Mutating a minibinder against a Rhizobiaceae nucleotidyl transferase domain

Our target was a polymerase nucleotidyl transferase domain-containing protein from Rhizobiaceae.

Target sequence: MNRERIIAELKEHRSELEAAGAQHLSVFGSVARRENGPDSDLDILVTLAPPVLASGFGYYSALEILTEKIAHITGAKKVDVVAEPLRKAHVRANIEKDRIVAF

Starting binder: MSDEETEEELIEIFKKFIEIMKDDPEIVNFLKAMKRAVRELPPKEYREKFKNLNEKDRKNLKKVLEKMKEEDPEAYEFMMKVVYN

Here is the predicted structure of the unmutated complex.
Amino acid sequence: MNRERIIAELKEHRSELEAAGAQHLSVFGSVARRENGPDSDLDILVTLAPPVLASGFGYYSALEILTEKIAHITGAKKVDVVAEPLRKAHVRANIEKDRIVAF
Amino acid sequence: MSDEETEEELIEIFKKFIEIMKDDPEIVNFLKAMKRAVRELPPKEYREKFKNLNEKDRKNLKKVLEKMKEEDPEAYEFMMKVVYN
Repeated sequence: MNRERIIAELKEHRSELEAAGAQHLSVFGSVARRENGPDSDLDILVTLAPPVLASGFGYYSALEILTEKIAHITGAKKVDVVAEPLRKAHVRANIEKDRIVAF
Repeated sequence: MSDEETEEELIEIFKKFIEIMKDDPEIVNFLKAMKRAVRELPPKEYREKFKNLNEKDRKNLKKVLEKMKEEDPEAYEFMMKVVYN
């Protein structure tokens, strides 16, 4: 996976990802650091639109839909989507160190 | 049963029924959402989501529970305890 290609593809499909609930979207982890190998996950941080947050299981449904769409858009074999706010402090600190904003 | 064992059992049940009900994409998405919620939330919090469903989620859970009762009565009884207790 190439970081610049992934960012460009995510930007290109912004409208589709926004329609699925992604208000903002960033890449983090090994792809963002350019340390990824063949088996690396594509790690994605999202901010979900407020109406998604208000529904019952809608928050989790949006994460699953976004995971599938991002995998299709980027060709990544494994995508891991997490949403803000992050509940674990060490996860939050690690993501902030290396995140690259797509939109 | 510990909270961790309860979580693992729920996740395994959801994985099983994702495969059984794979022809219904809305139900599959709902099962995946429940699986993620159980994985990410403490027990008090995910139990509240099962008790406070919107109409769409209530209908989907009903379909899942009916399929569980038909295909795996022990999984059904386990889910009923989580939802109603």

Every structure and every effect on binding here came from computation, so take them as plausible guesses and not as measurements.

Our first mutant, E40T+L41V, was predicted to reduce affinity. The binder's Glu40, at the end of helix 2, and Leu41, in the following loop, had both rested against the target's Tyr60. The mutant could not be placed reliably on the target. Shorter, branched side chains may not have reached the ring, though neither mutation was tried alone.

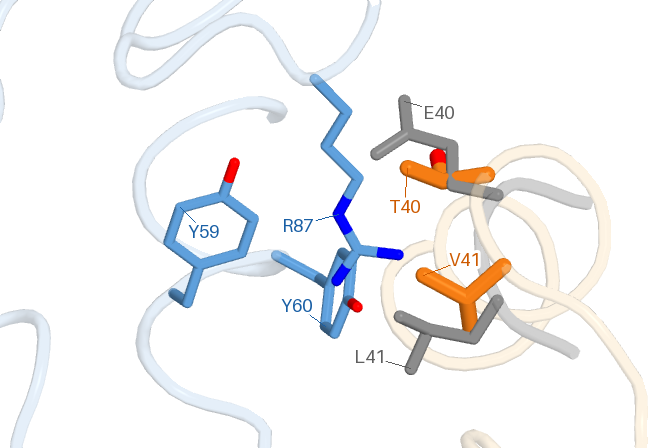
E40T+L41V near target Tyr59, Tyr60 and Arg87, with old side chains gray, new ones orange and target residues blue. These views use one predicted model apiece and draw its polar contacts as dashes; the text follows the consensus of the predictions, so the two can differ.

Adding A37Q to the starting binder was expected to make binding weaker. Ala37, on binder helix 2, had been tucked against the target's Phe57 and Tyr60. With glutamine, no dependable complex emerged, perhaps because a long polar side chain suited that aromatic space less well than a methyl group.

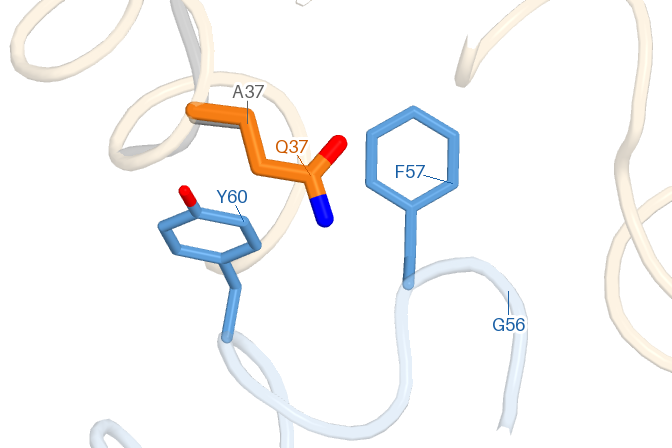
A37Q, overlaid on the earlier pose, with target Gly56, Phe57 and Tyr60.

Carrying M34W+L41Y, the binder formed a weaker predicted interaction than the current lead, still the starting design. Its helix 2 Met34 had touched target Phe57, and its Leu41 target Tyr60. Where the new rings went was uncertain, and either could have been too bulky.

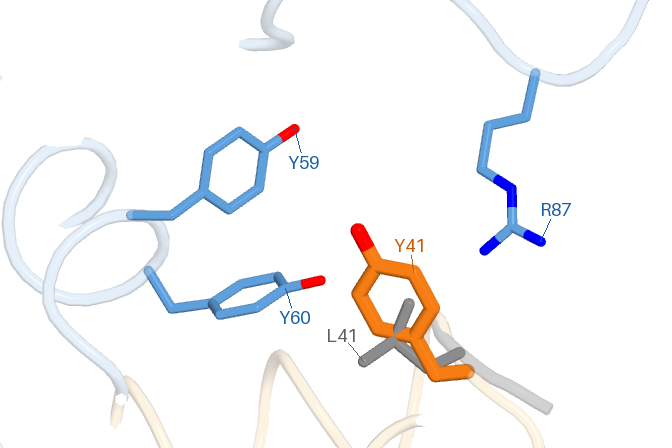
L41Y, overlaid on the earlier pose, with target Tyr59, Tyr60 and Arg87.

Let's talk about E40F. It hurt predicted binding badly. You might have imagined phenylalanine stacking on target Tyr60, where the binder's Glu40 had lain, but no convincing arrangement appeared. An aromatic neighbour was apparently not reason enough to add a ring.

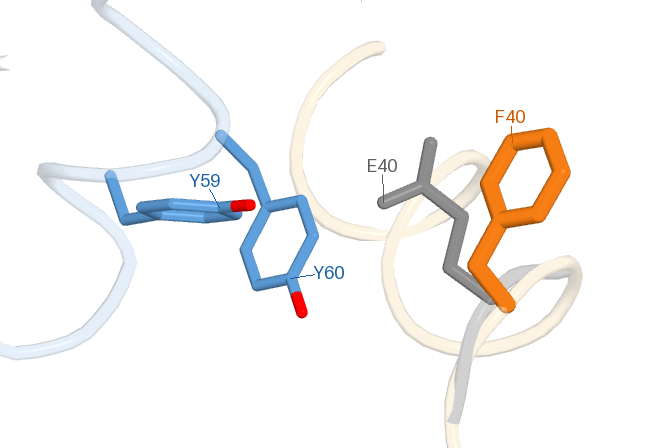
E40F, overlaid on the earlier pose, with target Tyr59 and Tyr60.

With A33N installed, the design was predicted to be an inferior binder. Its Ala33, in helix 2, had sat against the target's Tyr60 and Ser61. The mutant's position was unresolved, but a larger, polar side chain could have held the helices apart.

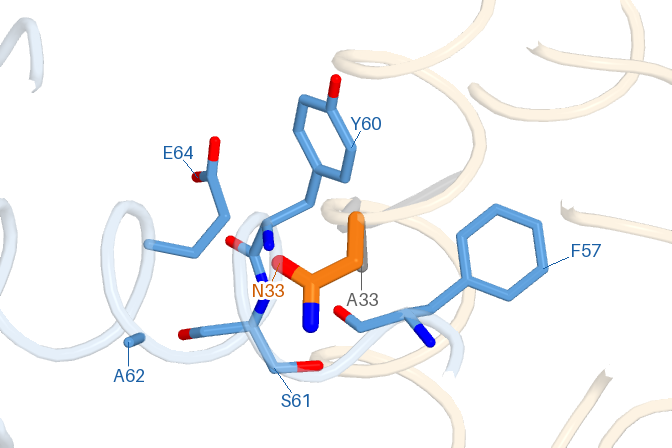
A33N, overlaid on the earlier pose, with target Phe57, Tyr60, Ser61 and Glu64.

The next mutant, R36Y, was classed by the prediction as strongly affinity-reducing. From binder helix 2, Arg36 had lain along target Tyr60 and Leu63, formed a salt bridge with Glu64 and hydrogen-bonded to the backbone of Val81. Tyrosine gave no trustworthy complex, presumably for want of arginine's combination of reach, charge and hydrogen-bond donors.

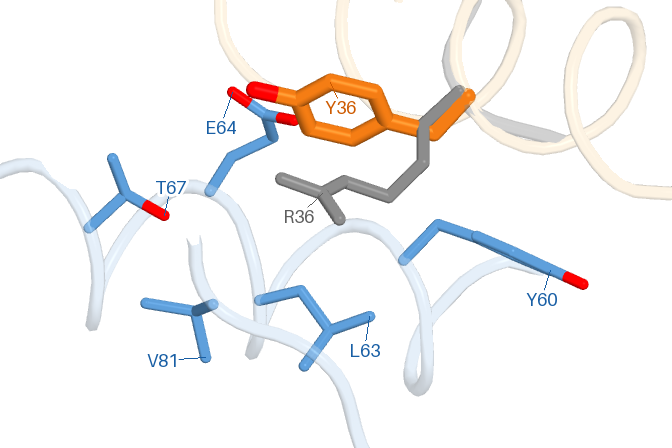
R36Y, overlaid on the earlier pose, with target Tyr60, Leu63, Glu64 and Val81.

Adding D57W was expected to leave binding about the same. The binder's Asp57, in helix 4, had touched the target's Phe57 and hydrogen-bonded to its backbone. Tryptophan gave up that bond but spread across target Phe57, Gly58 and Ser61. Nearby packing shifted, and binder Lys32 lost its salt bridge to target Glu68. Gains and losses seemed to cancel, and the mutation was not kept.

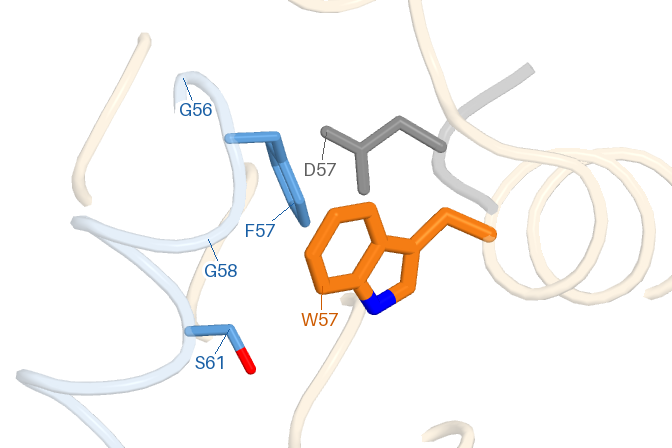
D57W with target Gly56, Phe57, Gly58 and Ser61.

Carrying K32V+F50L, the binder had a far weaker modelled interaction than the current lead. Its helix 2 Lys32 had leaned on target Glu64 and paired with Glu68, while its helix 3 Phe50 met target Phe57. No clear binding mode remained. The missing charge, the missing ring or both could have been responsible.

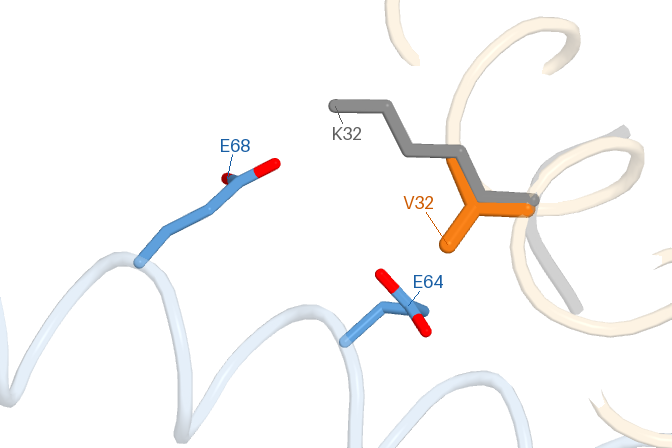
K32V, overlaid on the earlier pose, with target Glu64 and Glu68.

Now consider L41W. It did serious harm to predicted binding. The binder's loop leucine had nestled against target Tyr60, and with tryptophan the placement became unreliable. Taken with the valine and tyrosine double mutants, this hinted that leucine's shape mattered more than sheer hydrophobic area.

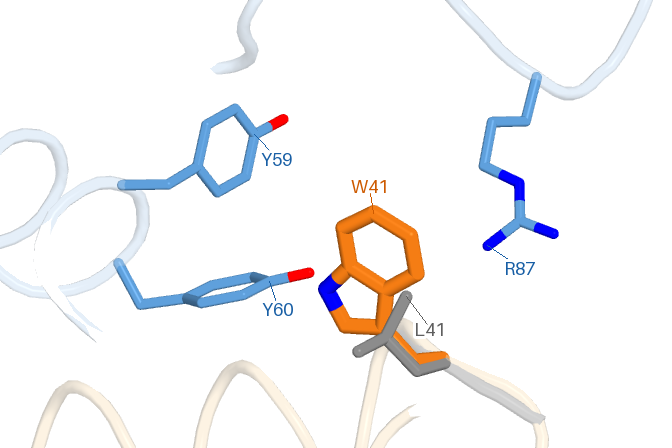
L41W, overlaid on the earlier pose, with target Tyr59, Tyr60 and Arg87.

With N29E in place, the design was computed to be a much poorer binder. Asn29, on binder helix 2, had hydrogen-bonded to target Ser61. Glutamate's contacts could not be established, but its negative charge may have been unwelcome near the target's Glu64 and Glu68.

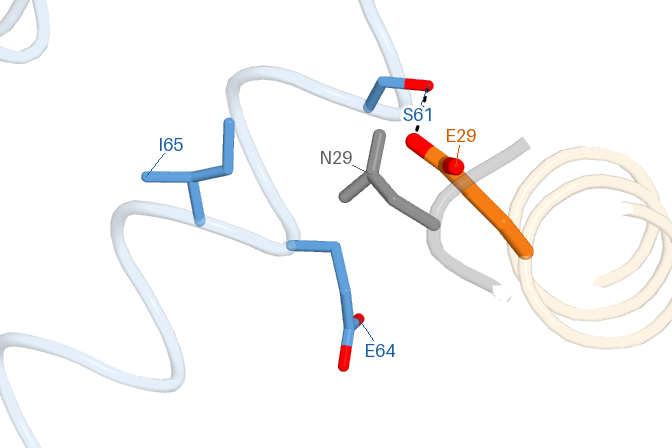
N29E with target Ser61, Glu64 and Ile65.

For the mutant A33M+E40L, the prediction was reduced affinity. Both original binder residues had touched target Tyr60, with Ala33 also meeting Ser61, and their replacements yielded no credible complex. Crowding at position 33 would fit the asparagine result, although the leucine may have contributed.

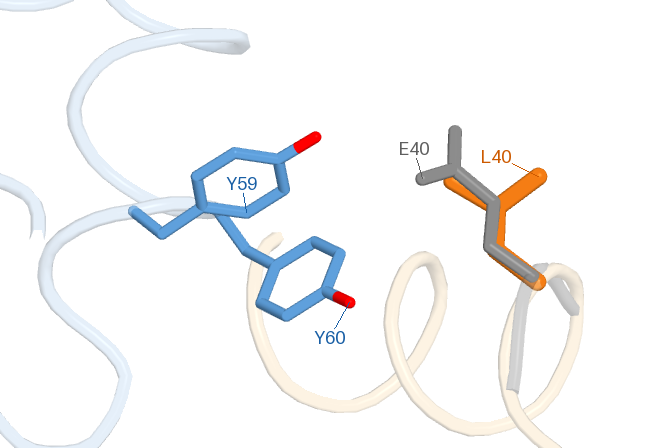
E40L, overlaid on the earlier pose, with target Tyr59 and Tyr60.

Adding N29Q+A37Y was predicted to loosen binding. It lengthened the binder amide that had bonded to target Ser61, and put a large ring where alanine had fitted against target Phe57 and Tyr60. Either might have spoiled the fit, and the structure was too uncertain to say which.

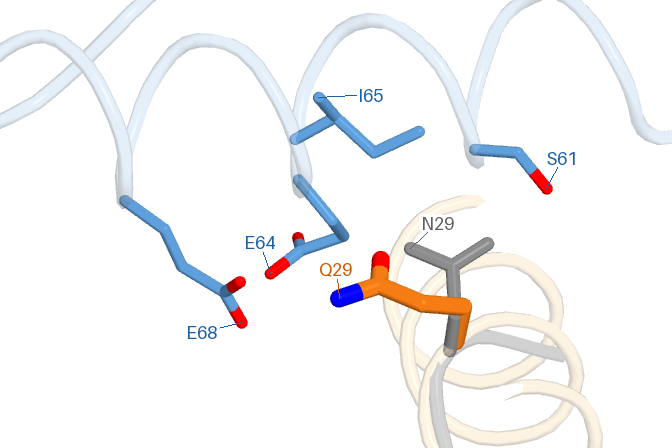
N29Q, overlaid on the earlier pose, with target Ser61, Glu64, Ile65 and Glu68.

Bearing M34H+E40Q, the binder was expected to hold the target less firmly than the current lead did. Its Met34 had offered target Phe57 a flexible, greasy surface, and its Glu40 had adjoined target Tyr60. The new contacts were unclear. Histidine may have been too polar, but its effect could not be separated from the glutamine's.

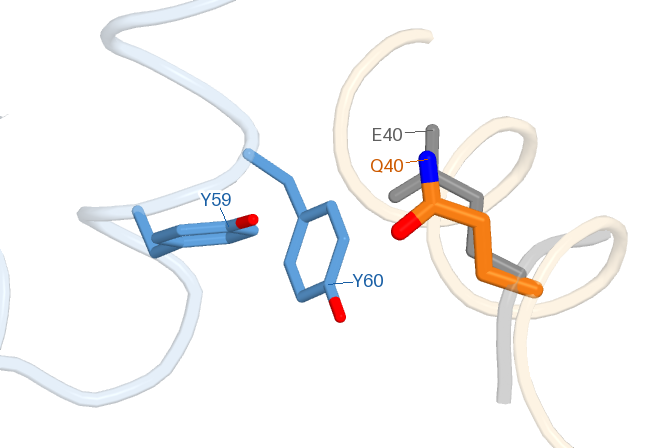
E40Q, overlaid on the earlier pose, with target Tyr59 and Tyr60.

Let's turn to K49M. It helped predicted binding. Lys49, on binder helix 3, had lain against target Phe57 and Tyr60 without forming a salt bridge to the target. Methionine kept that packing and also reached Gly56, although binder Glu40 slipped off target Tyr60. An uncharged chain of similar length probably suited these rings better. This mutant became the current lead.

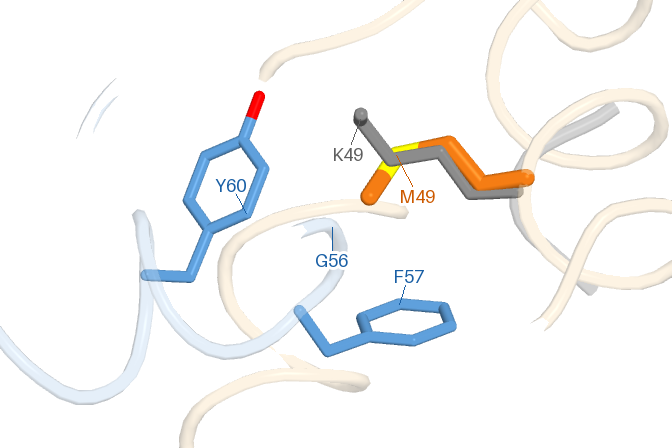
K49M with target Gly56, Phe57 and Tyr60.

With M34L+F78L installed on that lead, the design was predicted to be a superior binder. Its Leu34 touched target Phe57 as methionine had, while position 78, in helix 5, made no lasting target contact before or after. Binder Glu40 regained target Tyr60, and binder Ala33, Ala37 and Met49 lost touch with target Ser61, Phe57 and Gly56, respectively. These contacts did not explain the gain or single out either mutation. Both were carried forward.

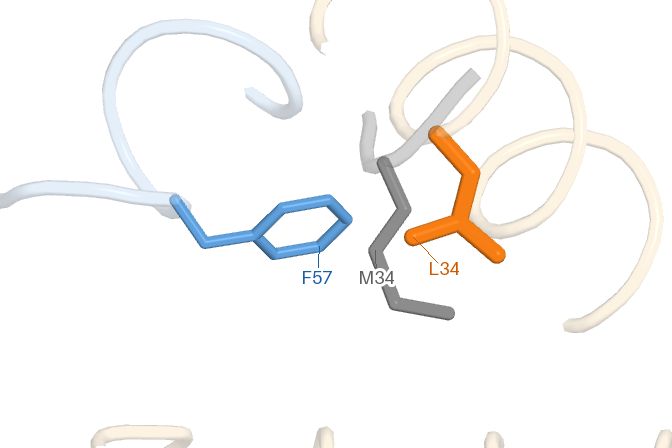
M34L with target Phe57.

Then came the mutant A33G, predicted to be strongly affinity-enhancing. In the current lead, Ala33 had pressed on target Phe57 and Tyr60, whereas glycine only grazed those rings and Ser61. Its neighbours gained instead. Binder Asn29 made a backbone hydrogen bond with target Ser61 and met Ile65, and binder Lys32 settled against target Glu68. Removing the methyl group plausibly let helix 2 sit closer, consistent with the results for larger residues here. Gly33 joined the current lead.

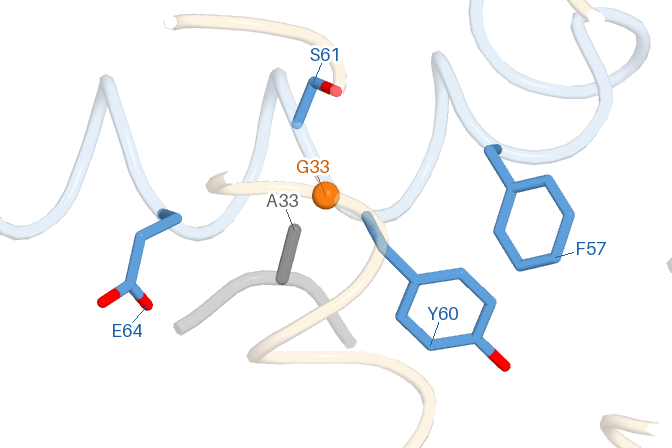
A33G with target Phe57, Tyr60, Ser61 and Glu64.

Adding N29V+A37I was expected to make binding far weaker. In the current lead, Asn29 engaged target Ser61 and Ile65, and Ala37 again touched target Phe57 as well as Tyr60. The mutant found no well-defined position. Both new side chains branch near the backbone, which may have been awkward in a closely fitted helix.

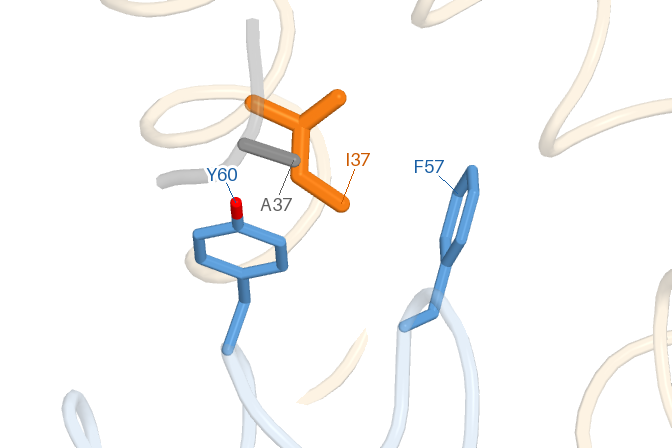
A37I with target Phe57 and Tyr60.

Carrying M49I+E66A, the binder formed a much weaker computed interaction than the current lead. In that lead, Met49 covered target Gly56, Phe57 and Tyr60, while Glu66, in binder helix 4, had no persistent target partner. The mutant's contacts were indeterminate. Isoleucine may have lacked methionine's reach, though an effect of E66A on the binder's fold could not be excluded.

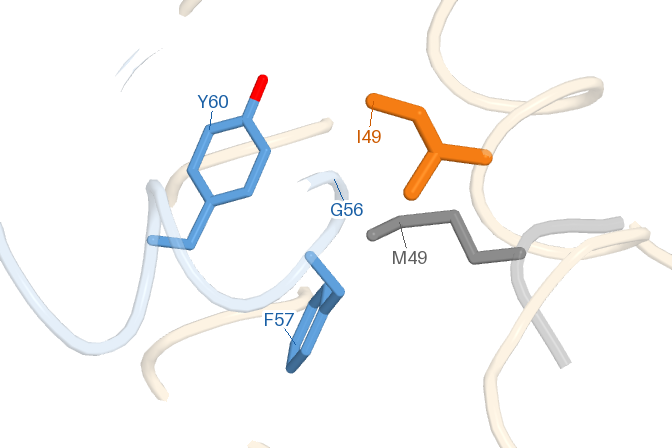
M49I with target Gly56, Phe57 and Tyr60.

Let's look at R39K+N54H. It hurt predicted binding severely. Arg39, on binder helix 2, had formed a salt bridge with target Glu64, and Asn54, in a binder loop, had hydrogen-bonded to the backbone of target Ser55. These mild-looking swaps left no reliable complex, suggesting that at least one of those bonds needed precise geometry. The current lead stayed as it was.

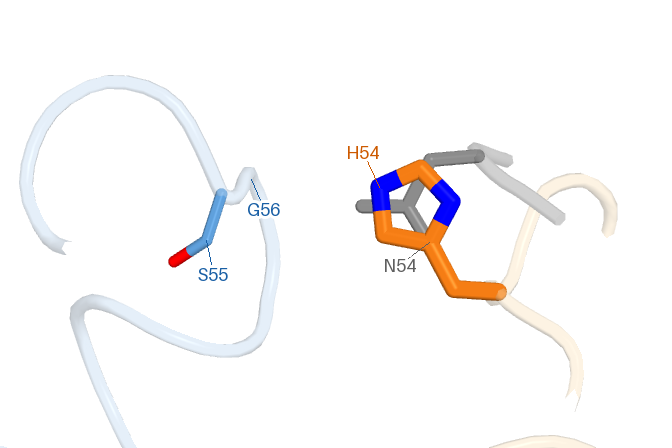
N54H with target Ser55 and Gly56.

The best design overall carried A33G+M34L+K49M+F78L. It was predicted to bind far better than the start, with a confidently modelled interface.

Final binder: MSDEETEEELIEIFKKFIEIMKDDPEIVNFLKGLKRAVRELPPKEYREMFKNLNEKDRKNLKKVLEKMKEEDPEAYELMMKVVYN

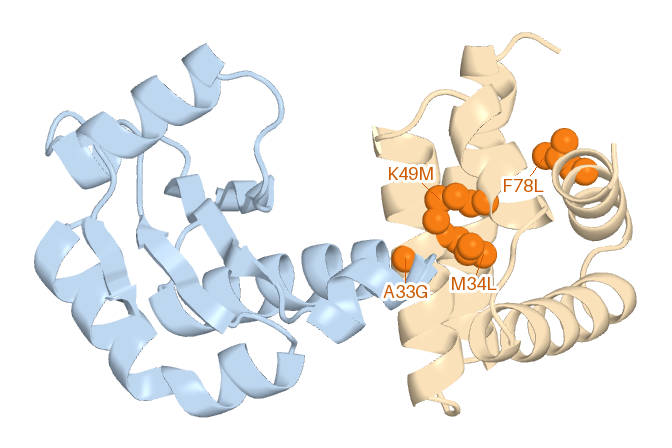
The final complex, with the target pale blue, the binder pale orange and side chains that differ from the start as orange spheres.

So what did this target want? The predictions favored a snug, largely hydrophobic surround for its Phe57 and Tyr60. The binder's Phe30, Leu34, Phe50 and Leu53 met the first ring, Glu40 and Leu41 met the second, and Ala37 and a flexible, uncharged Met49 touched both. Where helix 2 faced those rings, small residues did best, with glycine at 33 and alanine at 37.

Around that centre, the predictions favored positive charge facing the target's Glu64 and Glu68, supplied by binder Lys32, Lys35, Arg36 and Arg39, with the clearest evidence for Arg36. Binder Asn29, Asn54 and Asp57 added hydrogen bonds, though position 57 also tolerated tryptophan. The things to avoid, by these predictions, were larger side chains at binder positions 33 and 37, aromatic rings at 36, 40 and 41, and a negative charge at 29.